User: How can a minibinder satisfy a site that combines strand backbone in need of hydrogen bonds, nonpolar side chains and polar loops? The target is NAD(P)H dehydrogenase (quinone).

Target: MAERVQQAAEAAGAEVRLRHVAELAPDEAIDSQPAWRAHVDAVAGQPGATPDDVVWADAVVFGTPTRFGNVSAQLKQFIDTCGPQWGQGLLADKVYAGFTSAQTLHGGHEATLLSLYTTMYHWGGIVVPPGYTDALKFADGNPYGVSHATGANNDAPLGDTETAALDHLAQRVVSVAQRLAG

Starting binder: MTRTIKIAVIPTPMVDPFDGWMEYWFKKNADSPRAHRIYRRFLRMKIRAAKAMGSSPDWFRELLAELEASE

Predicted structure:
Amino acid sequence: MAERVQQAAEAAGAEVRLRHVAELAPDEAIDSQPAWRAHVDAVAGQPGATPDDVVWADAVVFGTPTRFGNVSAQLKQFIDTCGPQWGQGLLADKVYAGFTSAQTLHGGHEATLLSLYTTMYHWGGIVVPPGYTDALKFADGNPYGVSHATGANNDAPLGDTETAALDHLAQRVVSVAQRLAG
Amino acid sequence: MTRTIKIAVIPTPMVDPFDGWMEYWFKKNADSPRAHRIYRRFLRMKIRAAKAMGSSPDWFRELLAELEASE
């Protein structure tokens, strides 16, 4: 999901930072699921997210799994570290958008995106939803952002519907950020 | 001239960790017969859920066989 957003935003002419939030779980928990270990290993050499990456950006696209209708613990901890930047007024007037996942179609995708956007409201951010601003959004049916149903093994591939929705979100985020910039 | 727009894409692991936390919890409590009953019930539910969702149940069947072999 995140790499697709990066590719689409770059194709629209944006400069992109892809920054992964730090893992919090112990190695024993990560190792108990092969897909979880494979993800941690795949991103291990990549830059970690910092509050300065949010300050640098004109727009931020957050990605989180659905955890009981909320953002992940990892993302919430990262959000908490942005407190000094919030106190300086450095997080306001930026574009914010989100994408999420869950194992099932109704696994709390919309609730999770709304909980994320509650933080963006506190930051004085400008939430840019996809809405139904393109006919393709009727295929995935999520006007709040982009969601992916990962299946019981967390390994369902991105389909054409999700890929089109991610491209649309990225293009819309760049377009709205351009309008705000000038 | 229009300046280049700067985008931060900030993901967390999109893998659902719940199954991993259940296995982690079970391994920490593996001496408890109650933990064996709870984890067996969970794995059987995951097998049924995988079939209902059109996903392979095989990973959860392997975990269930491993659990039963440890008893």
């Amino acid at each position: 999901m995140a790499e697709r957003v990066q590719q689409a935003a770059e194709a629209a002419g944006a400069e992109v930072r892809l920054r992964h939030v730090a893992e919090l779980a112990p190695d024993e928990a990560i190792d108990s699921q092969p897909a979880w270990r494979a993800h941690v290993d795949a991103v291990a050499g990549q830059p970690g997210a910092t509050p300065d990456d949010v300050v640098w950006a004109d727009a931020v696209v957050f990605g989180t799994p659905t955890r009981f209708g909320n953002v992940s613990a990892q993302l919430k901890q990262f959000i908490d570290t942005c407190g000094p930047q919030w106190g300086q007024g450095l997080l306001a007037d930026k574009v914010y958008a989100g994408f999420t996942s869950a194992q099932t179609l109704h696994g709390g995708h919309e609730a999770t995106l709304l909980s994320l956007y509650t933080t963006m409201y506190h930051w004085g951010g400008i939430v840019v939803p996809p809405g139904y601003t393109d006919a393709l959004k009727f295929a995935d049916g999520n006007p709040y952002g982009v969601s992916h149903a990962t299946g019981a093994n967390n390994d369902a591939p991105l389909g054409d519907t999700e890929t089109a929705a991610l491209d649309h979100l990225a293009q819309r985020v760049v377009s709205v950020a351009q309008r705000l910039a000038g | 001239m229009t300046r280049t727009i700067k985008i931060a894409v900030i993901p967390t692991p999109m893998v659902d960790p719940f199954d991993g936390w259940m296995e982690y919890w079970f391994k920490k409590n593996a001496d408890s017969p109650r933990a064996h009953r709870i984890y067996r019930r969970f794995l059987r539910m995951k097998i049924r859920a995988a079939k209902a969702m059109g996903s392979s149940p095989d990973w959860f069947r392997e975990l269930l066989a491993e659990l039963e072999a440890s008893e």

Advisor: The binder pairs its strand with target strands on both sides, while the following loop and helices meet the surrounding surface. All structures and outcomes here are computed, not measured. Each mutant is built on and compared with the incumbent, the best binder so far.

User: How would you rate T12Q, M53F and W59I together for affinity?

Advisor: Negative, by prediction, so the start stays. Binder T12, just past the strand, fits against target V21, Q74 and L75 and hydrogen-bonds to G63 and S72. Glutamine may be too long there, but the mutant has no reliable pose, and both helix mutations also alter contacting residues.

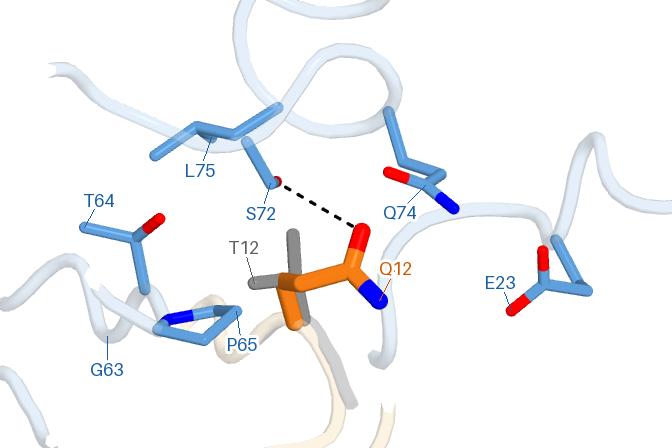
T12Q is shown near target G63, S72 and Q74, with the old side chain gray, the new orange and the target's residues blue. The close-ups each come from a single predicted structure, whose polar contacts are dashed; some don't hold up in repeat predictions, and the text doesn't count them.

User: Could I10R, T12Y and F18E boost binding?

Advisor: No, they are predicted to reduce it and are dropped. Binder I10 lies against target V60, F62 and F78, and binder F18 against target F68. Charges plausibly suit neither patch, and tyrosine may crowd position 12, though the mutant cannot be placed with confidence.

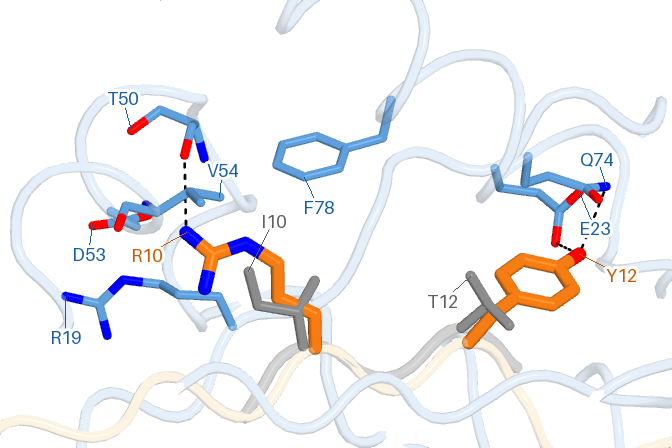
I10R and T12Y are shown near target R19, Q74 and F78.

User: Would P11Y, M14S and K46R count as affinity-maturing?

Advisor: Yes, predicted affinity matures, making this the incumbent. In the strand, Y11 adds a backbone hydrogen bond to target R19. In helix 2, R46 keeps the bond to target Q103 and also reaches the A152 backbone. Loop residue S14 gives up methionine's broad packing, so the mutations need not all help.

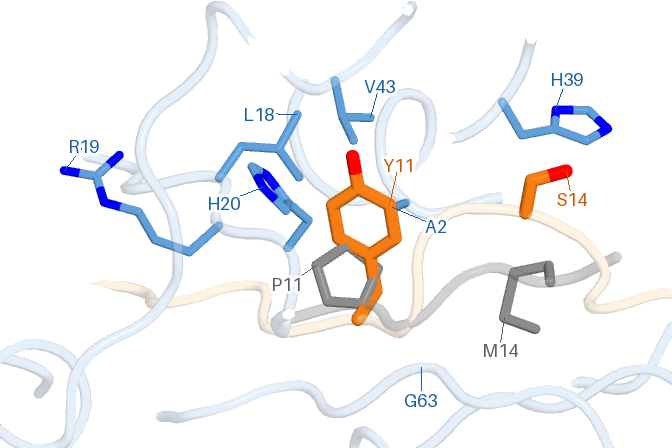
P11Y and M14S are shown with target L18, R19, H20 and H39.

User: How does K6D affect the bound state?

Advisor: The modelled bound state is about as stable, so K6 stays. Aspartate brings like charge near target E15 and D58, but retains the backbone bonds to D58 and A59, which may matter more at this strand position.

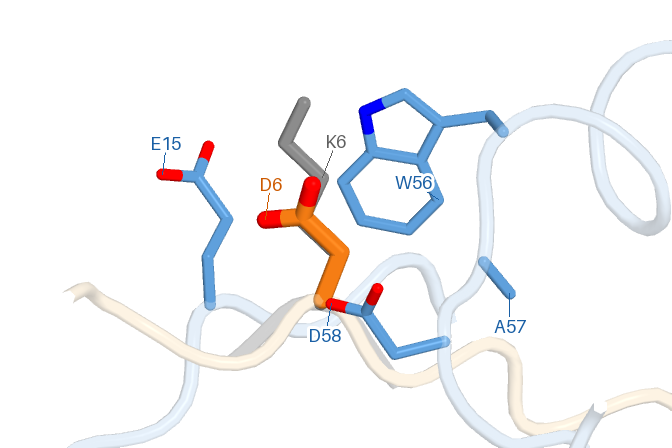
K6D is shown beside target E15, W56 and D58.

User: Consider V9I. Does it raise, lower or preserve binding?

Advisor: It preserves predicted binding, and V9 remains. The larger strand residue reaches target V5, Q6 and V16 as well as A2 and L18, but contacts slip elsewhere, perhaps cancelling any benefit.

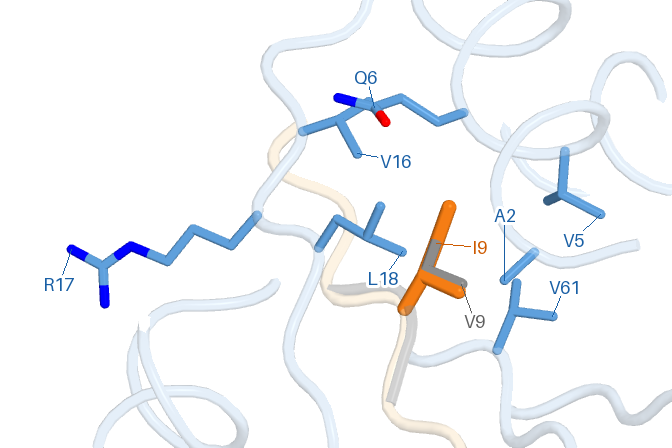
V9I is shown among target V5, Q6, V16 and L18.

User: Is the R3K, P17V, G20A mutant a stronger or weaker candidate?

Advisor: Neither; it is computed to be about equivalent and is set aside. Binder K3 keeps the salt bridge to target D58. Binder V17 trades target W36 for R67, while the methyl added at binder position 20 touches target Q33 and W36.

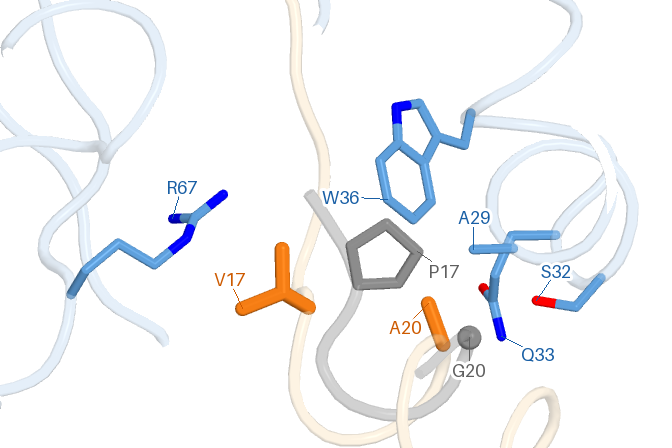
G20A and P17V are shown with target Q33, W36 and R67.

User: Rate A8I, V9P, P17S and S55R for affinity.

Advisor: Strongly negative in the prediction, so none is kept. Binder A8 and V9 pair with the target strands on either side. Proline lacks the amide hydrogen that position 9 donates, so broken pairing is a reasonable suspect, but no dependable pose emerges and the other mutations may contribute.

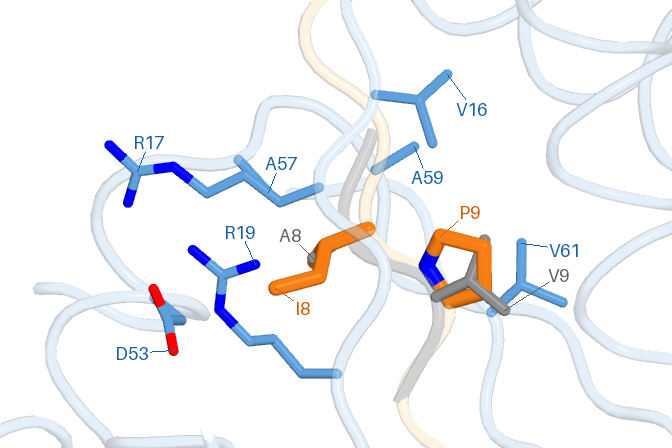
A8I and V9P are shown with target R17, R19, A59 and V61.

User: Could A8S, Y11E, S55D and W59Y boost binding?

Advisor: No, predicted binding stays level, and the incumbent holds. Binder S8 and E11 shed some packing but keep their backbone pairing, which may explain the tolerance. Binder D55 still bonds to target A152, while binder Y59 only grazes target P34.

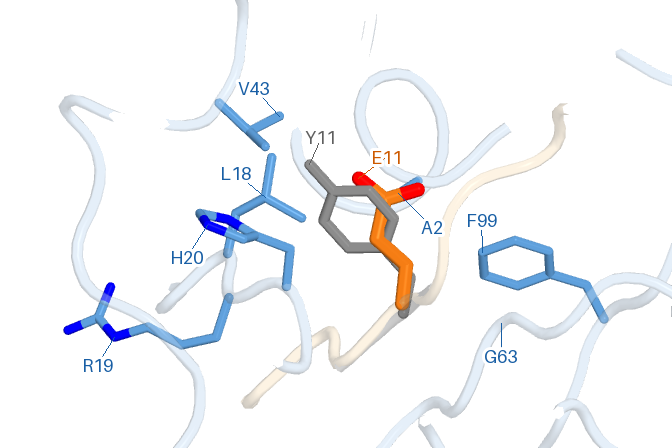
Y11E is shown near target A2, R19 and H20.

User: Would E23R be an affinity-maturing change?

Advisor: Yes, it matures computed affinity and joins the incumbent. The glutamate in helix 1 hardly reaches the target, whereas arginine lies against target S32 and hydrogen-bonds to its backbone. A long donor side chain probably suits that carbonyl. Binder D16 also gains backbone bonds to target Q33 and N154.

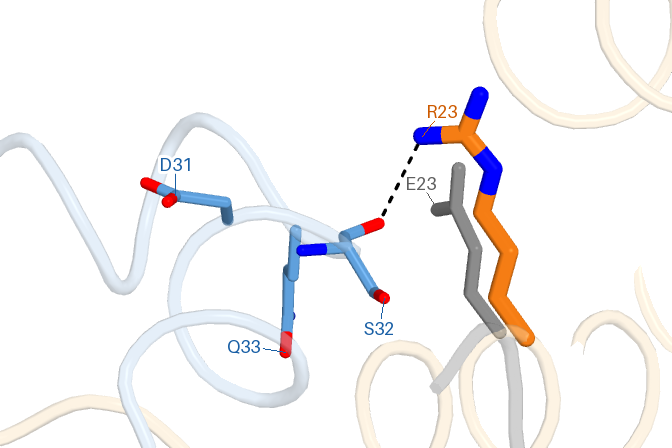
E23R is shown beside target D31, S32 and Q33.

User: What do Y11A, T12H, Y24H and W59Y do to the bound state?

Advisor: They destabilise it in the model and are discarded. Binder A11 loses tyrosine's packing against target A2, L18 and H20, and binder Y59 loses target Q33. Both histidines keep their predecessors' contacts. Lost packing could contribute, but the contacts single out no cause.

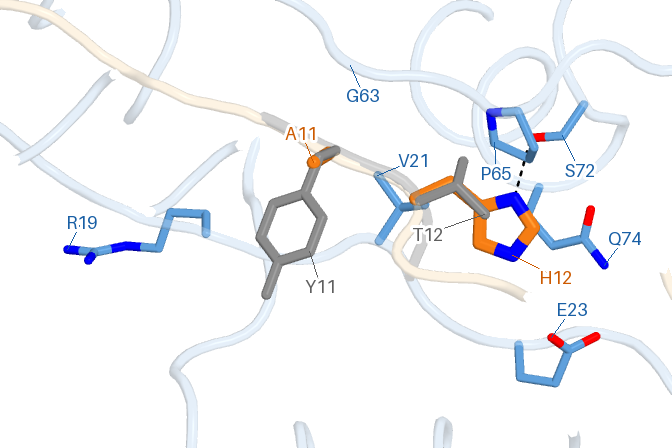
T12H and Y11A are shown with target V21, G63 and S72.

User: Consider R3Y, I7V and D19K. Is binding raised, lowered or preserved?

Advisor: Predicted binding is sharply lowered, so the incumbent stands. The shorter V7 in the strand no longer reaches target A59 or V174, and binder Y3 replaces the salt bridge to target D58 with a hydrogen bond. Either loss may matter, as may the charge reversal at binder position 19, despite its new bond to target N153.

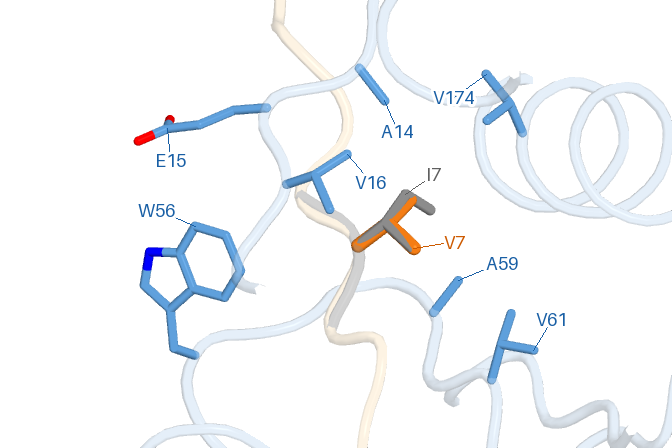
I7V is shown near target E15, A59 and V174.

User: Would F18M make a stronger or weaker candidate?

Advisor: Neither; predicted binding is similar, so the incumbent is unchanged. In helix 1, phenylalanine only brushes target Q33, while methionine rests against target F68 without evident benefit.

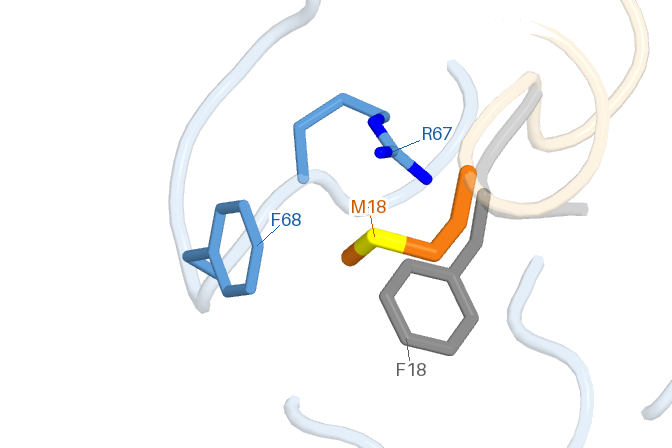
F18M is shown beside target R67 and F68.

User: Rate Y11P, S14M, F18M and M22A for affinity.

Advisor: Positive, by prediction, and all four enter the incumbent. Binder M14 again nestles against target G63, T64, P65, F99 and T100, while binder P11 gives up the backbone bond to target R19. Binder M18 and A22 make little or no contact. Refilling that pocket is a plausible explanation, but no mutant isolates it, and the opposite mutations at 11 and 14 also accompany a gain alongside K46R.

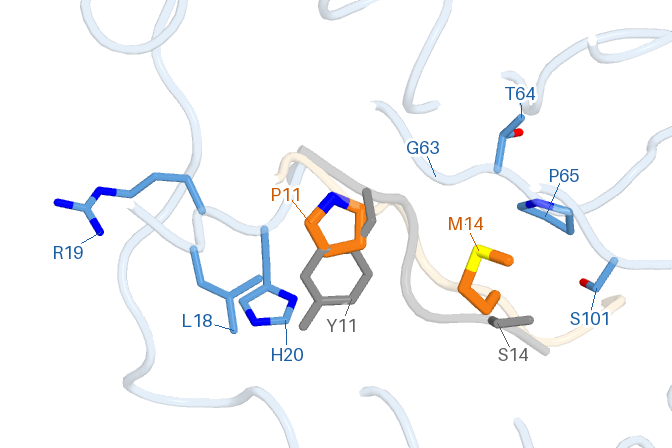
Y11P and S14M are shown with target L18, H20, P65 and S101.

User: Could I10V, M14H, D16I and R23L boost binding?

Advisor: No, they are expected to reduce it greatly and are dropped. Binder V10 loses target V60 and F78, and binder H14 loses methionine's packing. Nonpolar side chains at 16 and 23 cannot form the salt bridge to target R67 or the hydrogen bond to target S32. These losses probably add up.

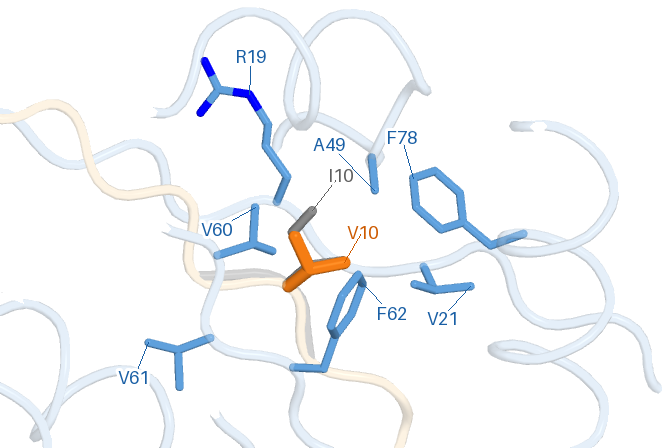
I10V is shown near target V60, F62 and F78.

User: Would I10L, P11S, P17T and A22M mature affinity?

Advisor: No, modelled affinity stays flat, and the incumbent remains. Binder L10 still covers target V60, F62 and F78, and binder M22 makes no lasting contact. Binder S11 bonds to the target's R19 backbone and binder T17 to target R67, perhaps offsetting the loss of binder D16's salt bridge.

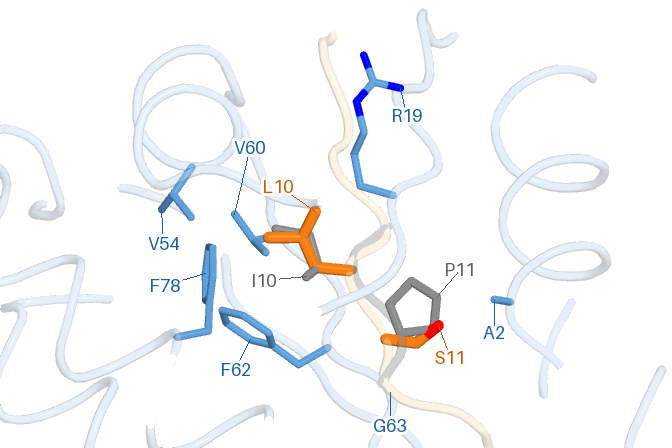
I10L and P11S are shown with target R19, V60, F62 and F78.

User: Which design is best overall?

Advisor: The incumbent, which differs from the start by F18M, M22A, E23R and K46R. It is predicted to bind far better, with a confidently modelled interface.

Its sequence: MTRTIKIAVIPTPMVDPMDGWARYWFKKNADSPRAHRIYRRFLRMRIRAAKAMGSSPDWFRELLAELEASE

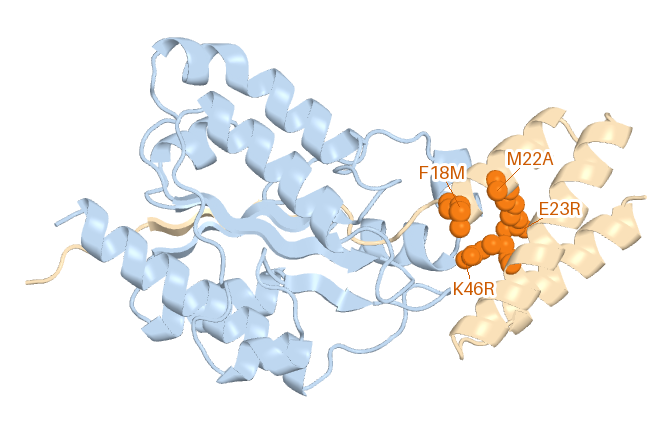
The whole complex is shown with the target pale blue, the binder pale orange and the side chains that differ from the start as orange spheres.

User: What does this target want from a binder?

Advisor: The predictions favor a strand whose backbone pairs with the target across binder positions 5 to 12. They favor isoleucine at 7, valine or isoleucine at 9, isoleucine or leucine at 10, a small hydrogen-bonding threonine at 12 and methionine at 14. Around that core they favor polar partners: a positive residue at 3 for target D58, aspartate at 16 near target R67, and arginines at 23 and 46 for the target backbone at S32 and A152. Only arginine at 23 shows its benefit in isolation, while positions 6, 11, 17 and 18 accept some variety.

They disfavor proline at 9, shorter side chains at 7 or 10, charge at 10, bulk at 12 and nonpolar replacements at 16 and 23, although each of these warnings rests on mutants carrying several mutations.